Student: The target is an SH3b domain-containing protein from Cyanophyceae: MTLDKLRSAFLLSTFALAALASLGTPVFARGISTLKAADPNTRINVRTQPTIKSSAPQYGLPGDKVEVIKCVQDKDTKNSDLNWCEVKFVKSKAVGWIRSDFIIFADGGE

The starting nanobody, numbered sequentially along its chain, is: QVQLQESGGGLVQAGGSLRLSCAASGSLTSKSIVGWYRQAPGKQREFVAISFLGETHYAGSVKGRFTISRDNAKNTVYLQMNSLEPEDTAVYYCNVESRRGSYWGQGTQVTVSA

Modelled complex:
């Protein structure tokens, strides 16, 4: 039996174990939050960093479902009450930073 | 729904000046984040200048040459661009962000010839 056949057999076992783990028990489930905006037809900037100086190469829409990973206070502007939240989009799996005032938090937060 | 219309782009010689305008169809307040971004061919869109809560912020490459201003009564944002360099050649985009949403204009071309 060649080394390549052993590697193939090992990889198949690894995939099977990973698949079973994924189907059986999620390690952690975060609450699902929903994006909102006063204009229902708007885009919502999804930024690369928690700052107004970062690019927004992606966008979300009101109604999109996200998991909130963490939130930080804005550091760019002294009198800002703005918070930035890193989110993962449920459907696309995209990750980026959104203003917290575009988020209806699952736990009724901020 | 807010719509944004940029104007004032064009062709200019190095060392020249241009003033960009962005007319918004909705209300602007000091809580609106307003700004200018640019995208040169083959590059990612980058931050140029932003106005928020009475503060202004500039990219290092334009600081001292570019000035953002806004007239909230006219719902208009401006970018005064002085001492233009060929490296400033890009499509310039207006962005407005508030609790209503995030809005982008379609862009205006600025071309700076040597």

Tutor: All the structures and binding effects we discuss are computed, not measured.

Student: What happens with T56→I and H57→F in CDR2, plus N95→A in CDR3?

Tutor: Predicted affinity increases, and this mutant becomes the current lead. Like histidine, F57 rests against the target's K53 and D76, but it also reaches I52 and T77. Neither I56 nor A95 makes steady contact. Broader nonpolar packing may help, though no substitution is tested alone.

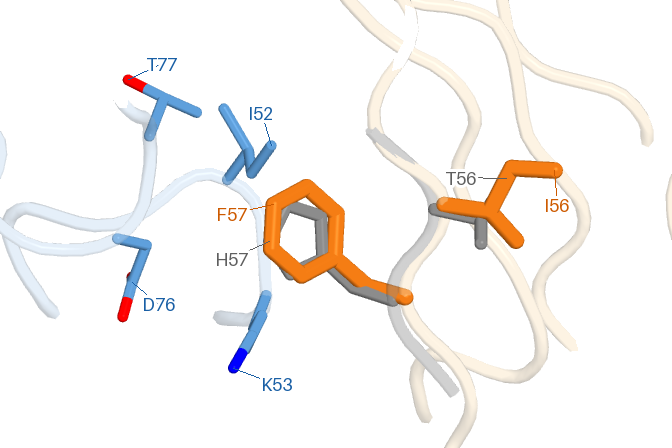
Binder H57→F and T56→I near target I52, K53, D76 and T77, with old side chains gray, new ones orange and target residues blue. Dashes in these pictures mark polar contacts in a single prediction; the discussion ignores those that don't recur across predictions.

Student: And E97→R, R99→E and G101→L in CDR3?

Tutor: The mutant scores far below the lead, with no reliable binding pose. Binder E97 forms salt bridges with the target's R47 and R99, so arginine there would probably be repelled. The other substitutions may also contribute.

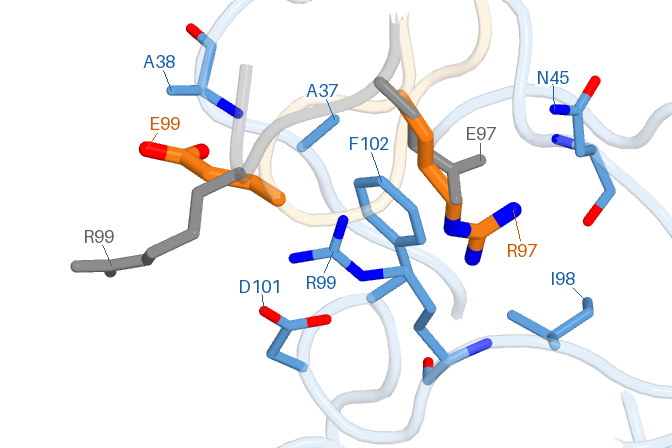
Binder E97→R and R99→E overlaid on the lead's pose, near target A38, N45, R99 and D101.

Student: What about E55→Y in CDR2?

Tutor: Predicted affinity is much lower, and the binder's placement becomes uncertain. E55 lies against target T77 and hydrogen-bonds to the K78 backbone. A bulky, neutral ring may suit that polar loop poorly.

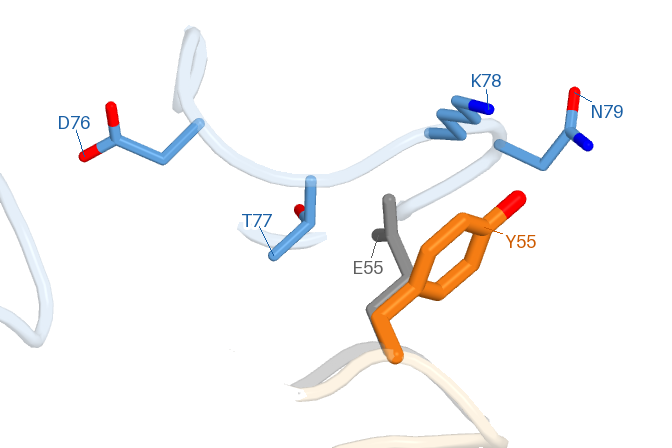
Binder E55→Y overlaid on the lead's pose, beside target D76, T77, K78 and N79.

Student: How do R99→H, G101→P and S102→I fare in CDR3?

Tutor: The combination is computed to be highly unfavorable, yielding no trustworthy pose. In the lead, binder R99 and S102 hydrogen-bond along the target's backbone at A38, R43 and N45. Proline could distort this stretch, or isoleucine crowd it, but we cannot separate the effects.

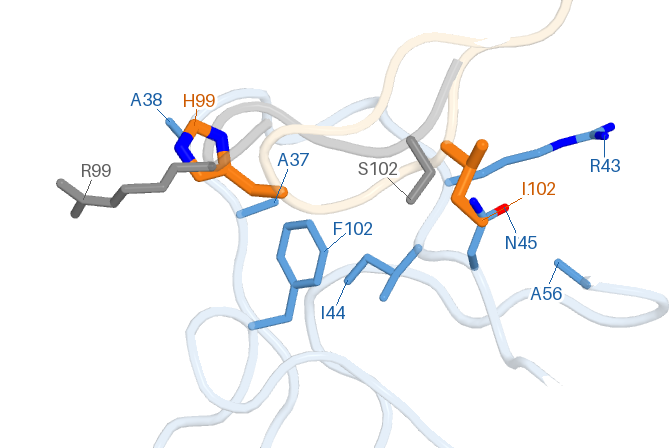
Binder S102→I and R99→H overlaid on the lead's pose, near target A38, R43, I44 and N45.

Student: And S102→N alone?

Tutor: Predicted affinity decreases. Asparagine keeps serine's hydrogen bonds to target T42 and N45 and touches F102, but loses the R43 backbone bond and I44 packing. The larger side chain may fit less neatly.

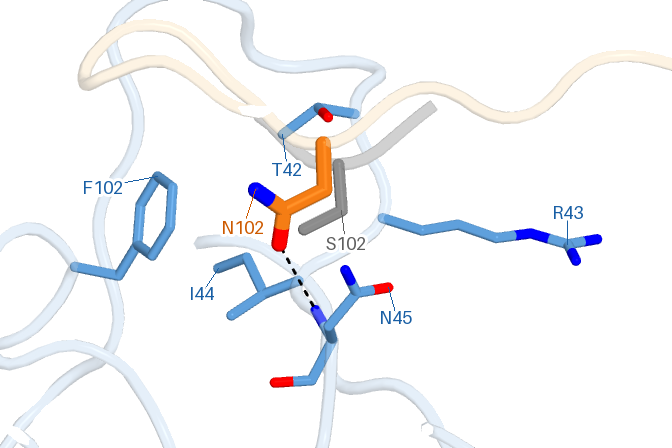
Binder S102→N among target T42, R43, I44, N45 and F102.

Student: What does Y103→A do in CDR3?

Tutor: It lowers predicted affinity sharply. Tyrosine hydrogen-bonds to target D39 and leans on T42, while alanine holds neither. Binder R100 also loses its backbone bond to D39, and E97 its salt bridge to target R99, suggesting that the ring steadies the loop.

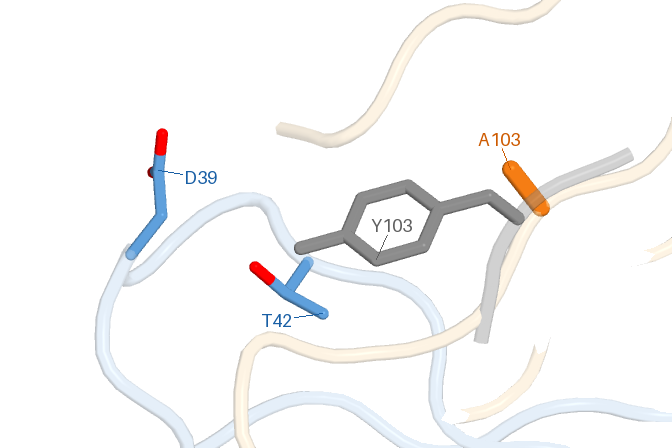
Binder Y103→A beside target D39 and T42.

Student: How about S98→M in the same loop?

Tutor: This scores far below the lead. Both serine and methionine only graze the target's R99 and F102, so the contacts don't explain the drop.

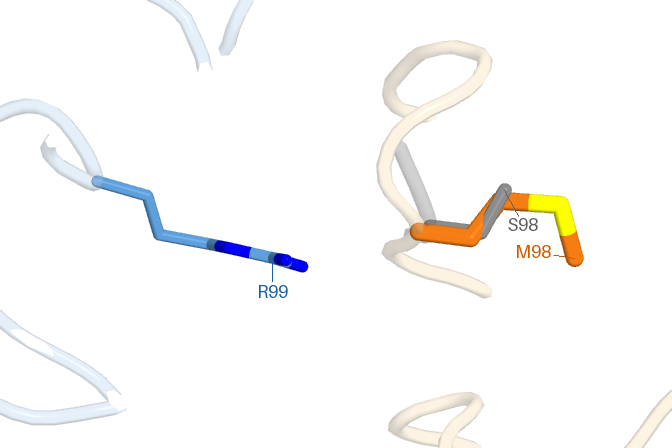
Binder S98→M near target R99.

Student: And S102→G?

Tutor: Predicted affinity is far lower. Glycine keeps the backbone bond to target R43 but gives up serine's contacts with T42, I44 and N45. Binder Y37 also loses its hydrogen bond to target R47, and E97 its salt bridge to target R99. Serine's side chain may help hold this region in place.

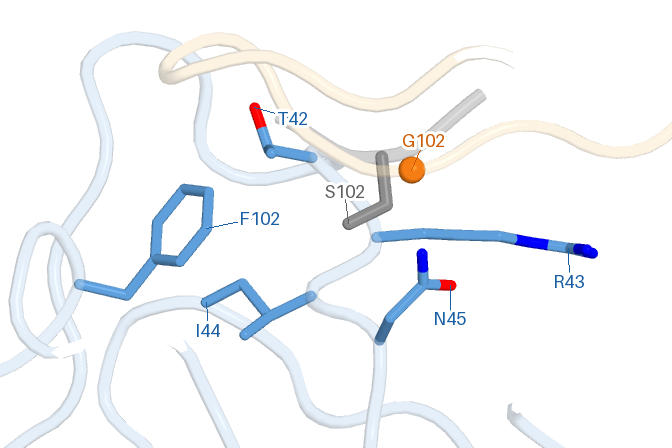
Binder S102→G among target T42, R43, I44, N45 and F102.

Student: What comes of S98→Q?

Tutor: It is computed to be strongly unfavorable. Glutamine, like serine, just brushes target R99 and F102, while binder E97 stops packing against F102. A longer side chain might disturb the loop, but the contacts offer little explanation.

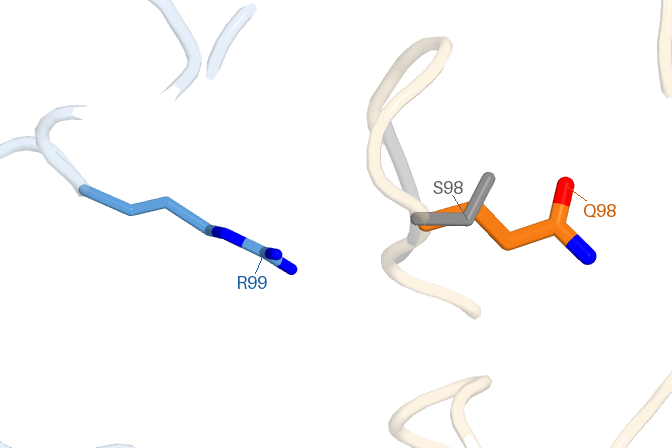
Binder S98→Q near target R99.

Student: What about I33→L in CDR1?

Tutor: Predicted affinity is higher, making this the current lead. Both side chains sit against the target's hydrophobic I52. Leucine's different branching may fit better, although no new contact shows why.

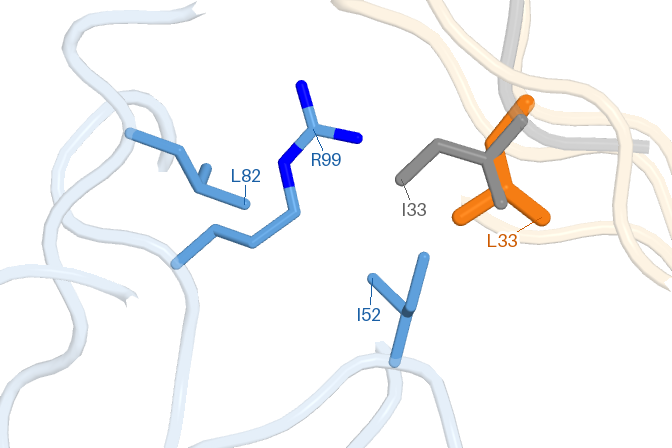
Binder I33→L near target I52, L82 and R99.

Student: And F52→W in CDR2?

Tutor: This mutant scores above the lead and replaces it. Tryptophan retains phenylalanine's packing on target I52 and T77 and extends to D74, S80 and L82, so the larger ring plausibly fills spare room. Binder E55 now hydrogen-bonds to T77 instead of the K78 backbone.

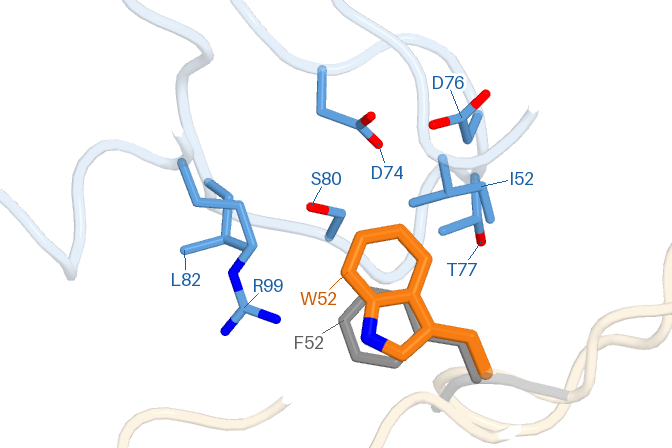
Binder F52→W among target I52, D74, T77, S80 and L82.

Student: How does the binder respond to R99→T in CDR3?

Tutor: Predicted affinity is essentially unchanged, so the lead stays. Threonine loses arginine's contact with target D101 but keeps the bond to A38. That bond joins two backbones, which may explain the tolerance.

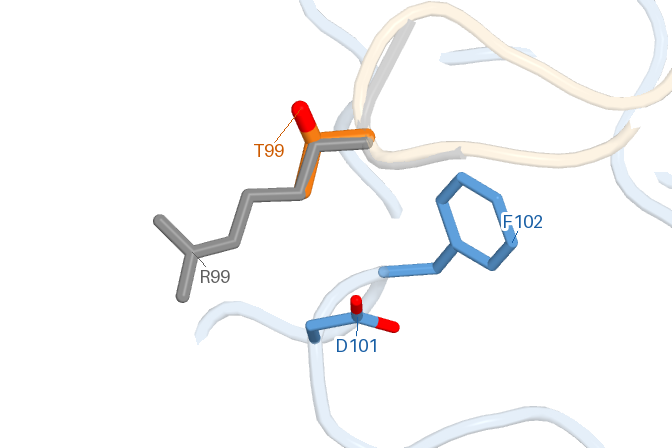
Binder R99→T near target D101 and F102.

Student: And L53→K in CDR2?

Tutor: Predicted affinity decreases. Leucine nestles against target N79 and S80, its backbone hydrogen-bonding to N79. Lysine touches T77 instead, and binder W52 loses S80. The flexible, charged side chain seems to seat this loop less well.

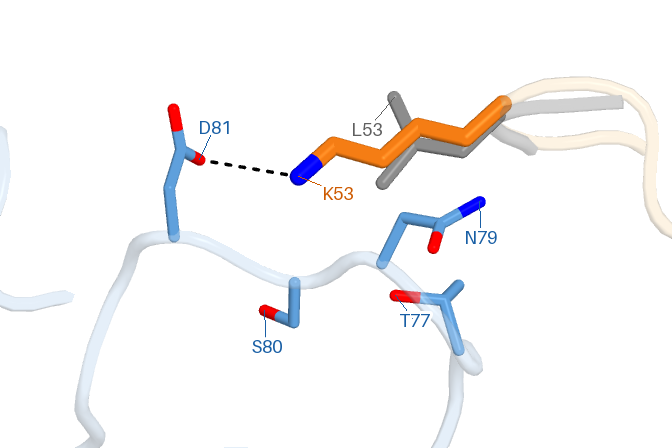
Binder L53→K near target T77, N79, S80 and D81.

Student: What does S102→N do in the current lead?

Tutor: Here it scores far below. Asparagine keeps serine's contacts with target R43, I44 and N45 and adds T42 and F102, but binder E97 no longer packs on target R99 and F102. The added contacts may come at that neighbor's expense.

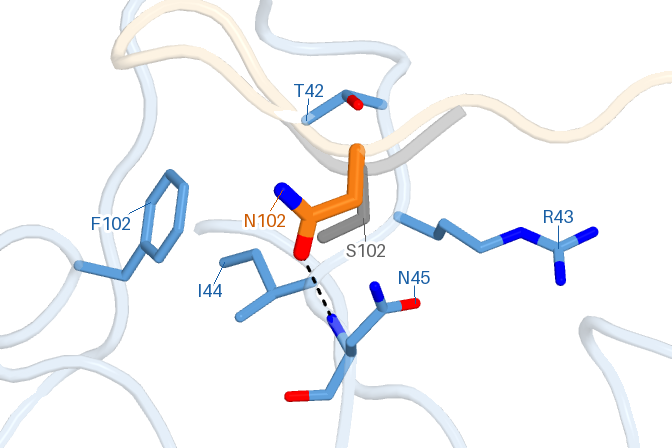
Binder S102→N beside target T42, R43, I44, N45 and F102.

Student: And S102→R?

Tutor: Predicted affinity falls steeply, and no dependable pose emerges. Serine sits close against target R43, I44 and N45, where arginine is probably too large. Nearby target R47 could also repel it.

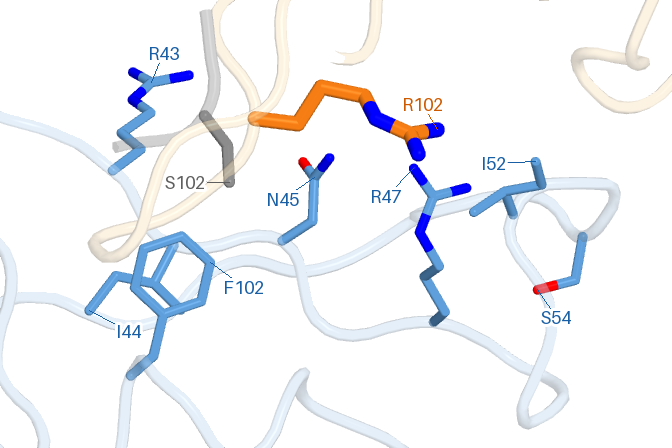
Binder S102→R overlaid on the lead's pose, near target R43, I44, N45 and R47.

Student: What about F57→I in CDR2, with E97→Q and Y103→D in CDR3?

Tutor: Together they are computed to be very unfavorable, leaving the pose unresolved. They remove the ring against target I52, K53 and D76, neutralize the partner of target R47 and R99, and put an acid near target D39. Any of these could contribute.

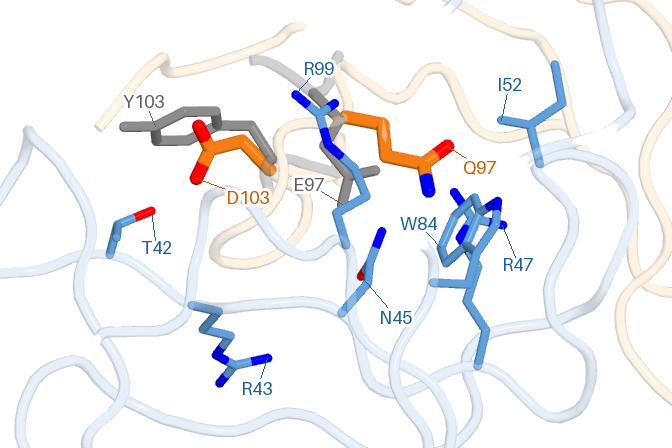
Binder E97→Q and Y103→D overlaid on the lead's pose, near target T42, N45, R47 and R99.

Student: And W52→Y in CDR2, with R99→G and R100→A in CDR3?

Tutor: Predicted affinity is much lower. Tyrosine keeps target I52 and T77, touches D76 and hydrogen-bonds to D74, but misses S80 and L82. Binder G99 and A100 preserve the backbone bonds to target A38 and D39. Lost packing or a looser CDR3 could be responsible.

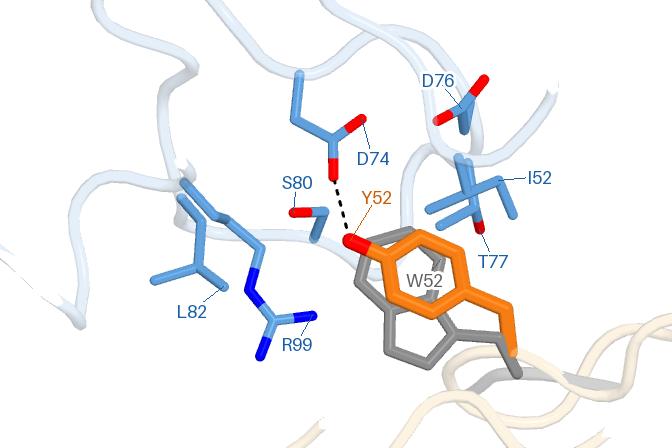
Binder W52→Y among target I52, D74, D76, T77, S80 and L82.

Student: How does S98→Q fare in the current lead?

Tutor: It scores below the lead. Either residue makes only glancing contact with target R99 and F102, so the cause remains unclear.

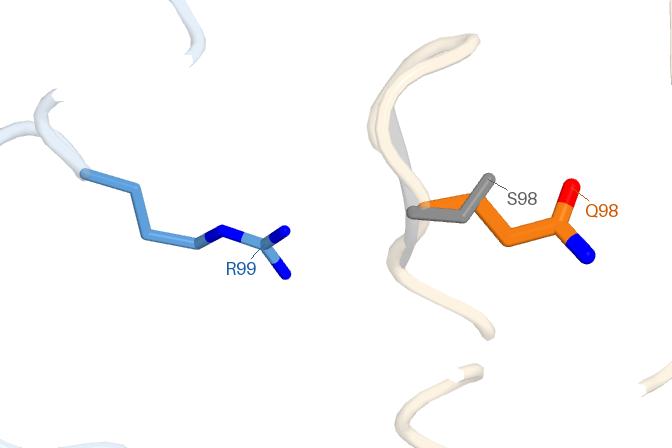
Binder S98→Q beside target R99.

Student: Which design is best overall?

Tutor: The current lead, carrying I33→L, F52→W, T56→I, H57→F and N95→A. Its predicted affinity is far higher than the starting nanobody's, and its interface is modelled with confidence. Its sequence is: QVQLQESGGGLVQAGGSLRLSCAASGSLTSKSLVGWYRQAPGKQREFVAISWLGEIFYAGSVKGRFTISRDNAKNTVYLQMNSLEPEDTAVYYCAVESRRGSYWGQGTQVTVSA

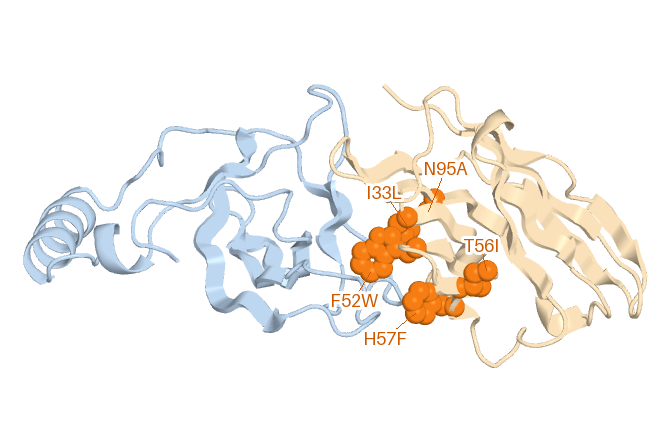
The final complex, with the target pale blue, the binder pale orange and side chains that differ from the start as orange spheres.

Student: So what does this target want from a binder?

Tutor: The predictions favor hydrophobic and aromatic packing around target I52 and the loop from D74 to L82. That means binder L33 and a large ring at W52, with L53 and probably F57 alongside. Polar E55 meets target T77, while framework Y37, F47 and I50 support the patch at target I52 and K53.

In CDR3, they favor acidic E97 facing the target's R47 and R99, small polar S102 against target R43 to N45, and Y103 reaching target D39 and T42. Framework W104 also engages N45. Binder positions 99 and 100 bond through their backbones, and 99 tolerates threonine.

The predictions argue against glycine or larger residues at binder position 102, longer side chains at 98, alanine at 103, tyrosine at 55 and lysine at 53. Removing the negative charge at 97 also looks risky, though that is only tested alongside other substitutions.